Side-chain replacements in an antibody Fv against an actinomycete acyl carrier protein

The site on this actinomycete acyl carrier protein posed a problem of mixed chemistry. Its helices and loops placed acidic residues and lysines beside hydrophobic side chains, so a binder had to cover nonpolar surface without leaving buried charges unpaired. All structures and binding effects described here were predicted by computation, and none was measured at the bench.

Target sequence: MQAIAERVSVLLSDQFKVKPETIASEVTLGKLSFDSLVLIELGLVLDKEFGVEIADGELTEQHTLDDLVQLLSAKGAAV

Starting Fv: VH: QVQLVQSGAEVKKPGASVKVSCKAFGYTYTEYFSHWVRQAPGQGLEWVGWISFKYGFTFYAQKFQGRVTMTRDTSISTAYMELSRLRSDDTAVYYCARESGSYGSSALQYWGQGTMVTVSS VL: DIQMTQSPSSVSASVGDRVTIACQASQSIFNYVNWYQQRPGKAPQLLIYKASTLQSGVPSRFSGSGSGTDFTLTINSLQPEDFATYYCQQDLQPEFTFGGGTKLEIK

Structure prediction before any mutation:
Amino acid sequence: MQAIAERVSVLLSDQFKVKPETIASEVTLGKLSFDSLVLIELGLVLDKEFGVEIADGELTEQHTLDDLVQLLSAKGAAV
Amino acid sequence: QVQLVQSGAEVKKPGASVKVSCKAFGYTYTEYFSHWVRQAPGQGLEWVGWISFKYGFTFYAQKFQGRVTMTRDTSISTAYMELSRLRSDDTAVYYCARESGSYGSSALQYWGQGTMVTVSS
Amino acid sequence: DIQMTQSPSSVSASVGDRVTIACQASQSIFNYVNWYQQRPGKAPQLLIYKASTLQSGVPSRFSGSGSGTDFTLTINSLQPEDFATYYCQQDLQPEFTFGGGTKLEIK
């Protein structure tokens, strides 16, 4: 959980230019300016980086970063 | 020692497209974005968008959405910006720019020389 | 998007003067402000990032300060080569908007 959260934070910073000060477990993807197109791109990057399958529409603007980490953990992402 | 070299000036008619290239030399960072910034004559700087060089994902300023396409060729360290359906107010110098690689910063340390795109009938 | 309001739009000063340029963000951007210098006919050059960190090779007479919404660029002991236009830019989140610019003219 903590290791997945750290990897997600690095990925958001490196690939989506999300700044460290805006990353918190309770922040929503919508608050980070992830619209529907960017959410699809995020899903593809997470699929590649974590070896999990993310369906179109599975990520929403209402998901928090904590929700995302729990989703990845439930799909068997290991770090 | 980092150098960004852009393609030469272009003169286009309204309705045409233009594609500007930007080749990097001496750039060693692996996690970087290529930005495009334009400047109309006598005007300020205007951010156009960026492309993730690693993944090829893009973000365009809303003003250019639907008319701009950014691509890259990682094998030759080259980024491209194509602007379609040109109009006279697209006349500007187009700069490519890249980040230094400093964590948590998107500051643009490296700039190309600029490419003048003139759109006139 | 985040708007950056820069003032003044132009300033005239003499060699040796101290000049201050202001930039205001439409919302808090922490310290995610960059400052650029653009000499006539040249590409912009990065001066300061993260509000106050001087880019390598930039003279120490340049300094930046501020946080939140209000930022300043200060040039101490103005030199002839400082004739240029100066831009602030926020890099907290896309779109990475620039201020309108401040043209510095040397008397």

The prefixes H: and L: mark the binder's heavy and light chains, each numbered sequentially, and target residues have no prefix. Each trial was compared with the template, the best design up to that point.

Trial 1. H:Y55R, in CDR-H2, was predicted to weaken binding. H:Tyr55 had rested against Gln15 and Lys48 and formed a hydrogen bond with Glu49. The arginine variant could not be placed reliably, so loss of ring packing and repulsion from Lys48 remained only possible causes.

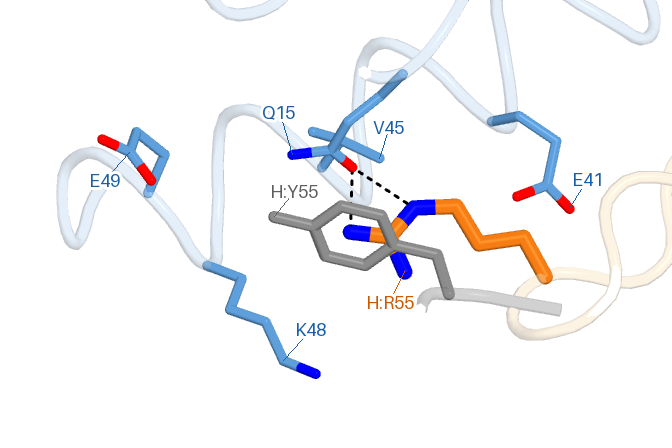
H:Y55R near Gln15, Lys48 and Glu49, with the old side chain in gray, the new one in orange and target residues in blue. Each close-up shows one of several predicted models, with close polar atoms joined by dashes; the text follows the consensus of the predictions, so the two can differ.

Trial 2. L:Y32K/Q93V ranked lower than the template. In CDR-L1, L:Tyr32 had lain against Lys19 and Glu21 and hydrogen-bonded to the latter, while L:Gln93 in CDR-L3 only grazed Ser33. Loss of the tyrosine seemed the likelier cause, but the variant gave no dependable structure and the replacements were not separated.

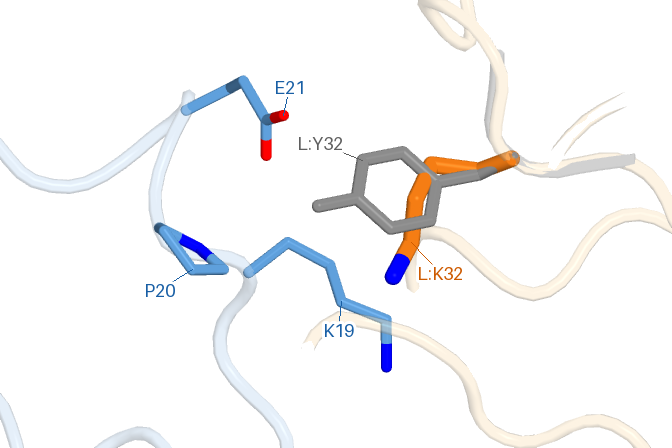
L:Y32K superimposed on the earlier design's pose, beside Lys19, Pro20 and Glu21.

Trial 3. H:T58N left the ranking essentially unchanged and was not retained. Both small polar side chains made only marginal contact with Glu41 from this CDR-H2 position, so little appeared to be at stake.

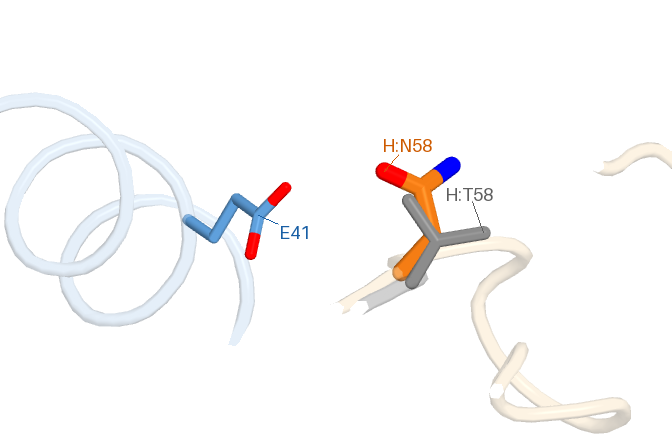
H:T58N beside Glu41.

Trial 4. H:F33D, in CDR-H1, was neither favored nor disfavored, and the template was kept. The phenylalanine had covered Gln15 and Lys17. Aspartate gave up Gln15 but formed a salt bridge with Lys17, which also gained contact with H:Trp50. Charge pairing may have offset the lost aromatic surface.

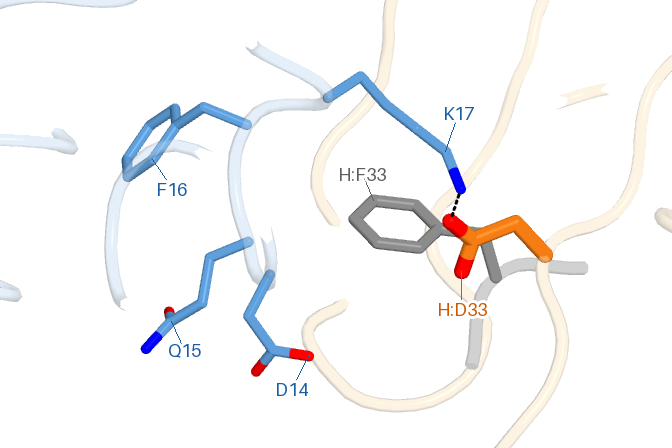
H:F33D with Asp14, Gln15, Phe16 and Lys17.

Trial 5. H:Y55K was disfavored by the calculation. No trustworthy pose showed what became of the tyrosine's contacts with Gln15, Lys48 and Glu49. Together with trial 1, this suggested that a flexible cation was a poor substitute for the ring, despite the nearby glutamate.

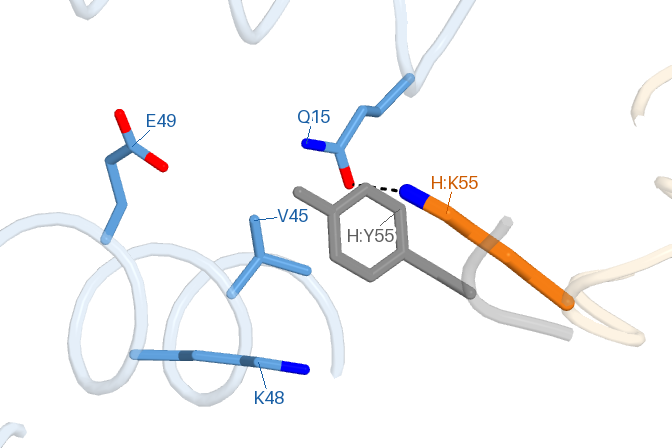
H:Y55K with Gln15, Val45, Lys48 and Glu49.

Trial 6. With H:F57I, in CDR-H2, the modelled interface improved greatly, and the variant became the template. Phenylalanine had leaned on Glu41 and Val45, whereas isoleucine settled against Gln15 and Phe16. In addition, H:Trp50 reached Phe16, and L:Gln93 formed a hydrogen bond to the Lys31 backbone. The smaller, branched side chain probably let the Fv seat more snugly around the hydrophobic Phe16.

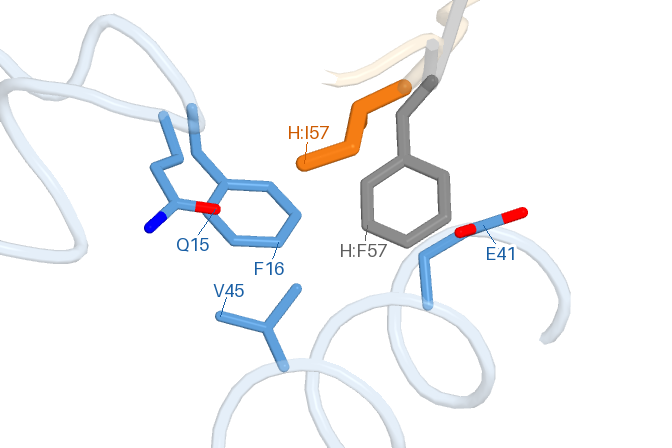
H:F57I with Gln15, Phe16, Glu41 and Val45.

Trial 7. The H:I57Y variant was predicted to bind far worse. Isoleucine had fitted against Gln15 and Phe16, but with tyrosine no reliable binding geometry emerged. The result was consistent with an aromatic ring being too bulky for that fit.

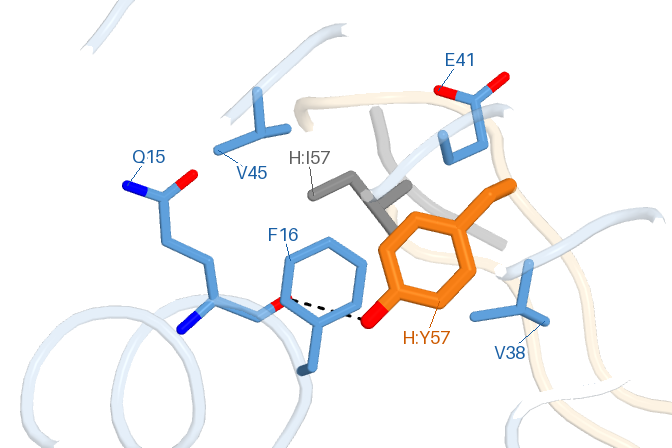
H:I57Y with Gln15, Phe16, Val38, Glu41 and Val45.

Trial 8. L:P94N, in CDR-L3, was predicted to strengthen binding and was carried forward. The position kept its backbone hydrogen bond to Ser33, and the gains appeared elsewhere: Lys17 acquired a hydrogen bond with H:Ser106 and packing from L:Phe96. Removing proline's backbone constraint may have allowed the neighboring loops to close around this lysine.

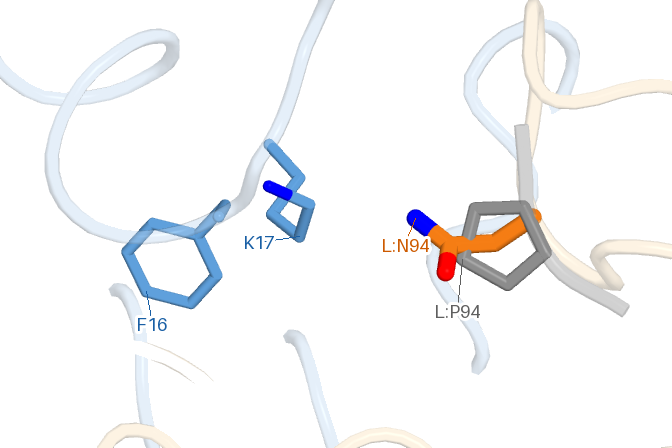
L:P94N with Phe16 and Lys17.

Trial 9. L:Q93Y ranked about level with the template and was not adopted. Glutamine's hydrogen bonds to Ser33 and the Lys31 backbone gave way to ring packing against Thr22 and Lys31, while L:Phe96 lost contact with Lys17. The gains and losses apparently cancelled.

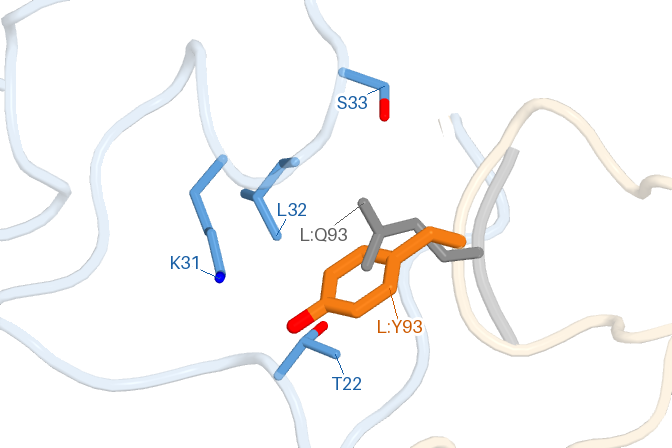
L:Q93Y with Thr22, Lys31, Leu32 and Ser33.

Trial 10. After H:F33V, the modelled interface deteriorated sharply. Valine still touched Lys17, as phenylalanine had, but H:Ser106 lost its hydrogen bond to that lysine and L:Gln93 lost those to Lys31 and Ser33. H:Tyr55 meanwhile picked up Val45, Lys48 and Glu49, suggesting that the Fv had shifted. Valine offered neither a broad ring nor aspartate's compensating charge, although aspartate had been tested on an earlier template.

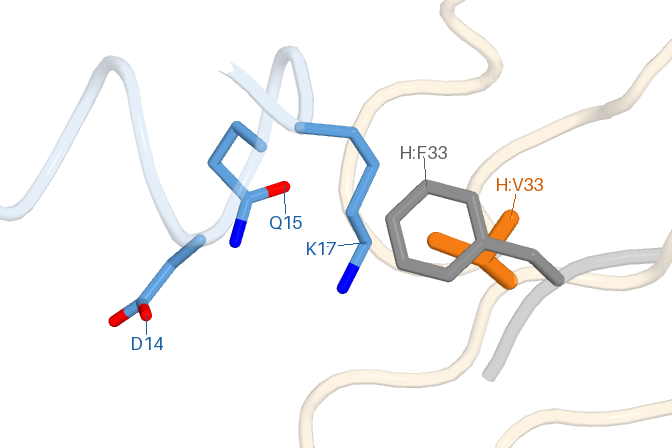
H:F33V with Asp14, Gln15 and Lys17.

Trial 11. H:I57N/L:F96Y was strongly disfavored. H:Asn57 hydrogen-bonded to the Gln15 backbone and contacted Phe16 and Glu41, while L:Tyr96 kept the packing against Lys17 and added a hydrogen bond to Lys19. L:Gln93, however, lost its bonds to Lys31 and Ser33. Placing a polar amide against Phe16 may have cost more than the new bonds returned, but neither replacement was tested alone.

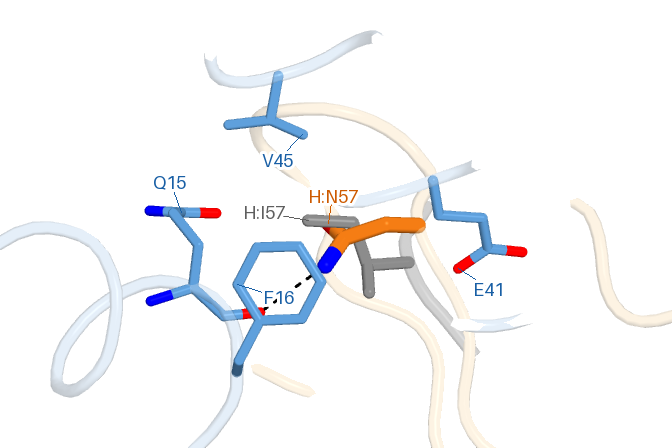
H:I57N with Gln15, Phe16, Glu41 and Val45.

Trial 12. L:F30I/Q93L ranked higher, and both replacements entered the template. In CDR-L1, L:Ile30 lay against Glu21 as phenylalanine had. L:Leu93 exchanged glutamine's hydrogen bonds to Lys31 and Ser33 for contact with Leu32. This pairing of leucines was a plausible source of the gain, though the contribution of each replacement remained unresolved.

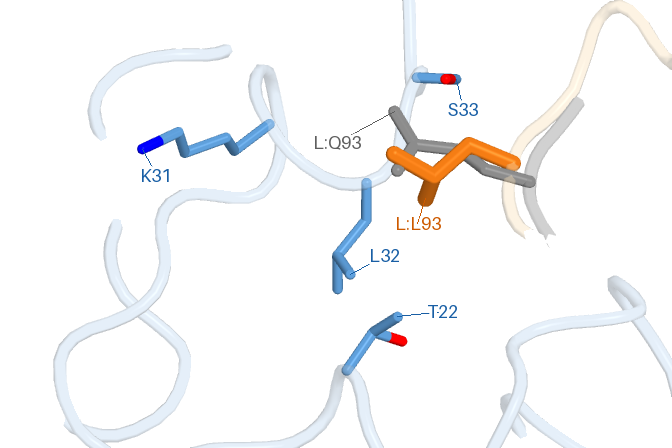
L:Q93L with Thr22, Lys31, Leu32 and Ser33.

Trial 13. H:G104S, in CDR-H3, made no appreciable difference to predicted binding, so glycine stayed. Either residue merely brushed Lys19, and the added hydroxyl found no partner on the target.

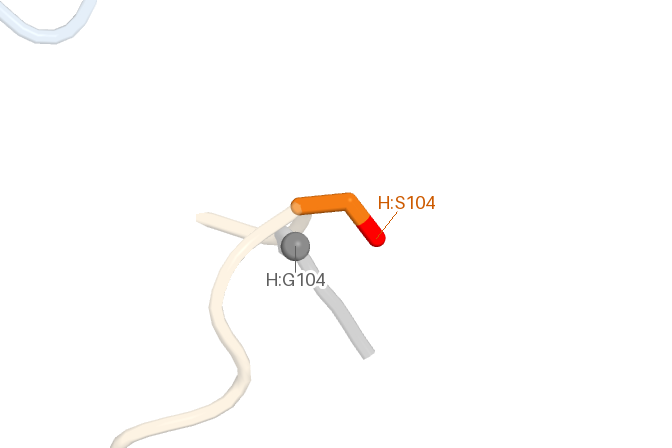
H:G104S, with no target residue near enough to be drawn.

Trial 14. H:I57Y, now made on the updated template, ranked far lower. Tyrosine kept contact with Gln15 but met Val45 in place of Phe16, and H:Ser106 lost its hydrogen bond to Lys17. The original phenylalanine had also reached Val45, supporting the inference that rings here could not occupy isoleucine's place against Phe16.

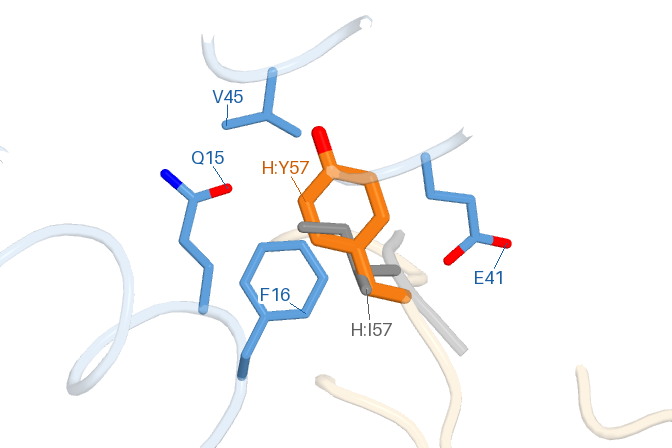
H:I57Y with Gln15, Phe16, Glu41 and Val45.

Trial 15. H:I57N/F59I, both in CDR-H2, was predicted to weaken binding substantially. H:Asn57 bonded to the Gln15 backbone but left Phe16 for Val45. H:Phe59 had spanned Ser33 and Val38, whereas isoleucine reached only Val38. The light chain lost packing at L:Ile30 with Glu21, L:Leu92 with Thr22 and L:Leu93 with Leu32, the last moving to Ser33. Reduced hydrophobic bulk in CDR-H2 may have unsettled the whole interface, though the effect could not be assigned to either replacement.

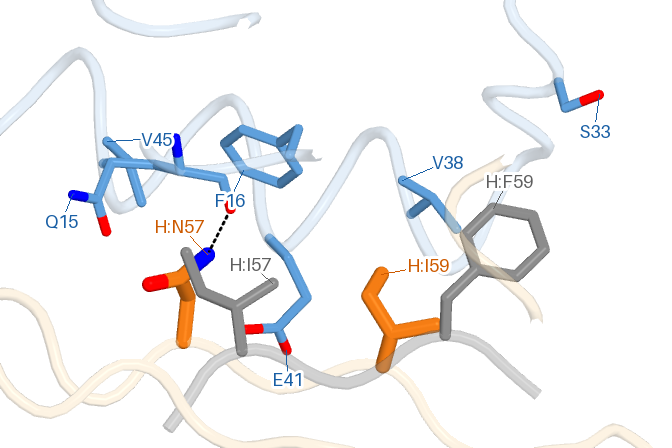
H:I57N/F59I with Gln15, Phe16, Ser33, Val38 and Val45.

Trial 16. With H:S106V, in CDR-H3, the Fv was predicted to bind worse. Serine had hydrogen-bonded to both Lys17 and Lys19, and valine made only glancing contact with them. Removing the hydroxyl presumably deprived both charged groups of a polar partner.

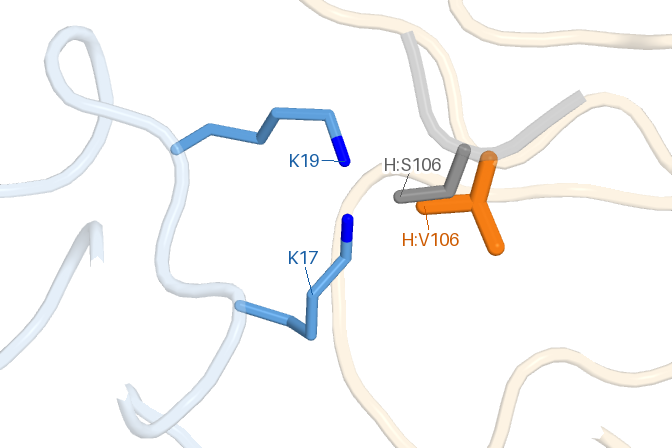
H:S106V with Lys17 and Lys19.

The best design was the template from trial 12, carrying H:F57I and L:F30I/Q93L/P94N. It ranked far higher than the starting Fv, and its interface was predicted with confidence.

Final Fv: VH: QVQLVQSGAEVKKPGASVKVSCKAFGYTYTEYFSHWVRQAPGQGLEWVGWISFKYGITFYAQKFQGRVTMTRDTSISTAYMELSRLRSDDTAVYYCARESGSYGSSALQYWGQGTMVTVSS VL: DIQMTQSPSSVSASVGDRVTIACQASQSIINYVNWYQQRPGKAPQLLIYKASTLQSGVPSRFSGSGSGTDFTLTINSLQPEDFATYYCQQDLLNEFTFGGGTKLEIK

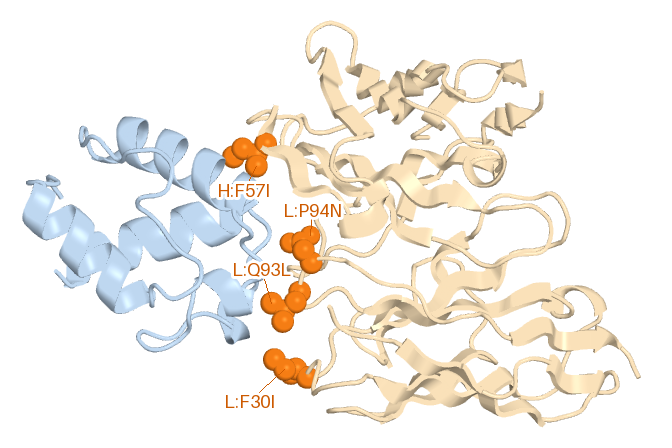
The final complex, with the target in pale blue, the binder in pale orange and side chains that differ from the start as orange spheres.

Overall, the predictions favored a compact hydrophobic side chain against Gln15 and Phe16, supplied by H:Ile57 with H:Trp50 also on Phe16. Around the target's lysines they favored packing combined with polar partners. Lys17 lay among H:Phe33, H:Trp50 and L:Phe96 and formed a salt bridge with H:Glu99. Lys19 met L:Tyr32, L:Leu92 and the L:Asp91 backbone, and the H:Ser106 hydroxyl served both lysines. Of these, H:Trp50, H:Glu99, L:Asp91 and L:Leu92 were never varied, so their roles rested on the model alone. In the light chain, L:Asn94 was preferred to proline, and the aliphatic L:Ile30 and L:Leu93 were favored as a pair.

The predictions argued against an aromatic ring in place of H:Ile57, a cation in place of H:Tyr55, and valine in place of H:Phe33 or H:Ser106. H:Asn57 and L:Lys32 were also disfavored, though each was tested only alongside another replacement. The preferred binder fitted closely at Phe16 and kept polar partners on both lysines, and added hydrogen bonds did not by themselves ensure a higher rank.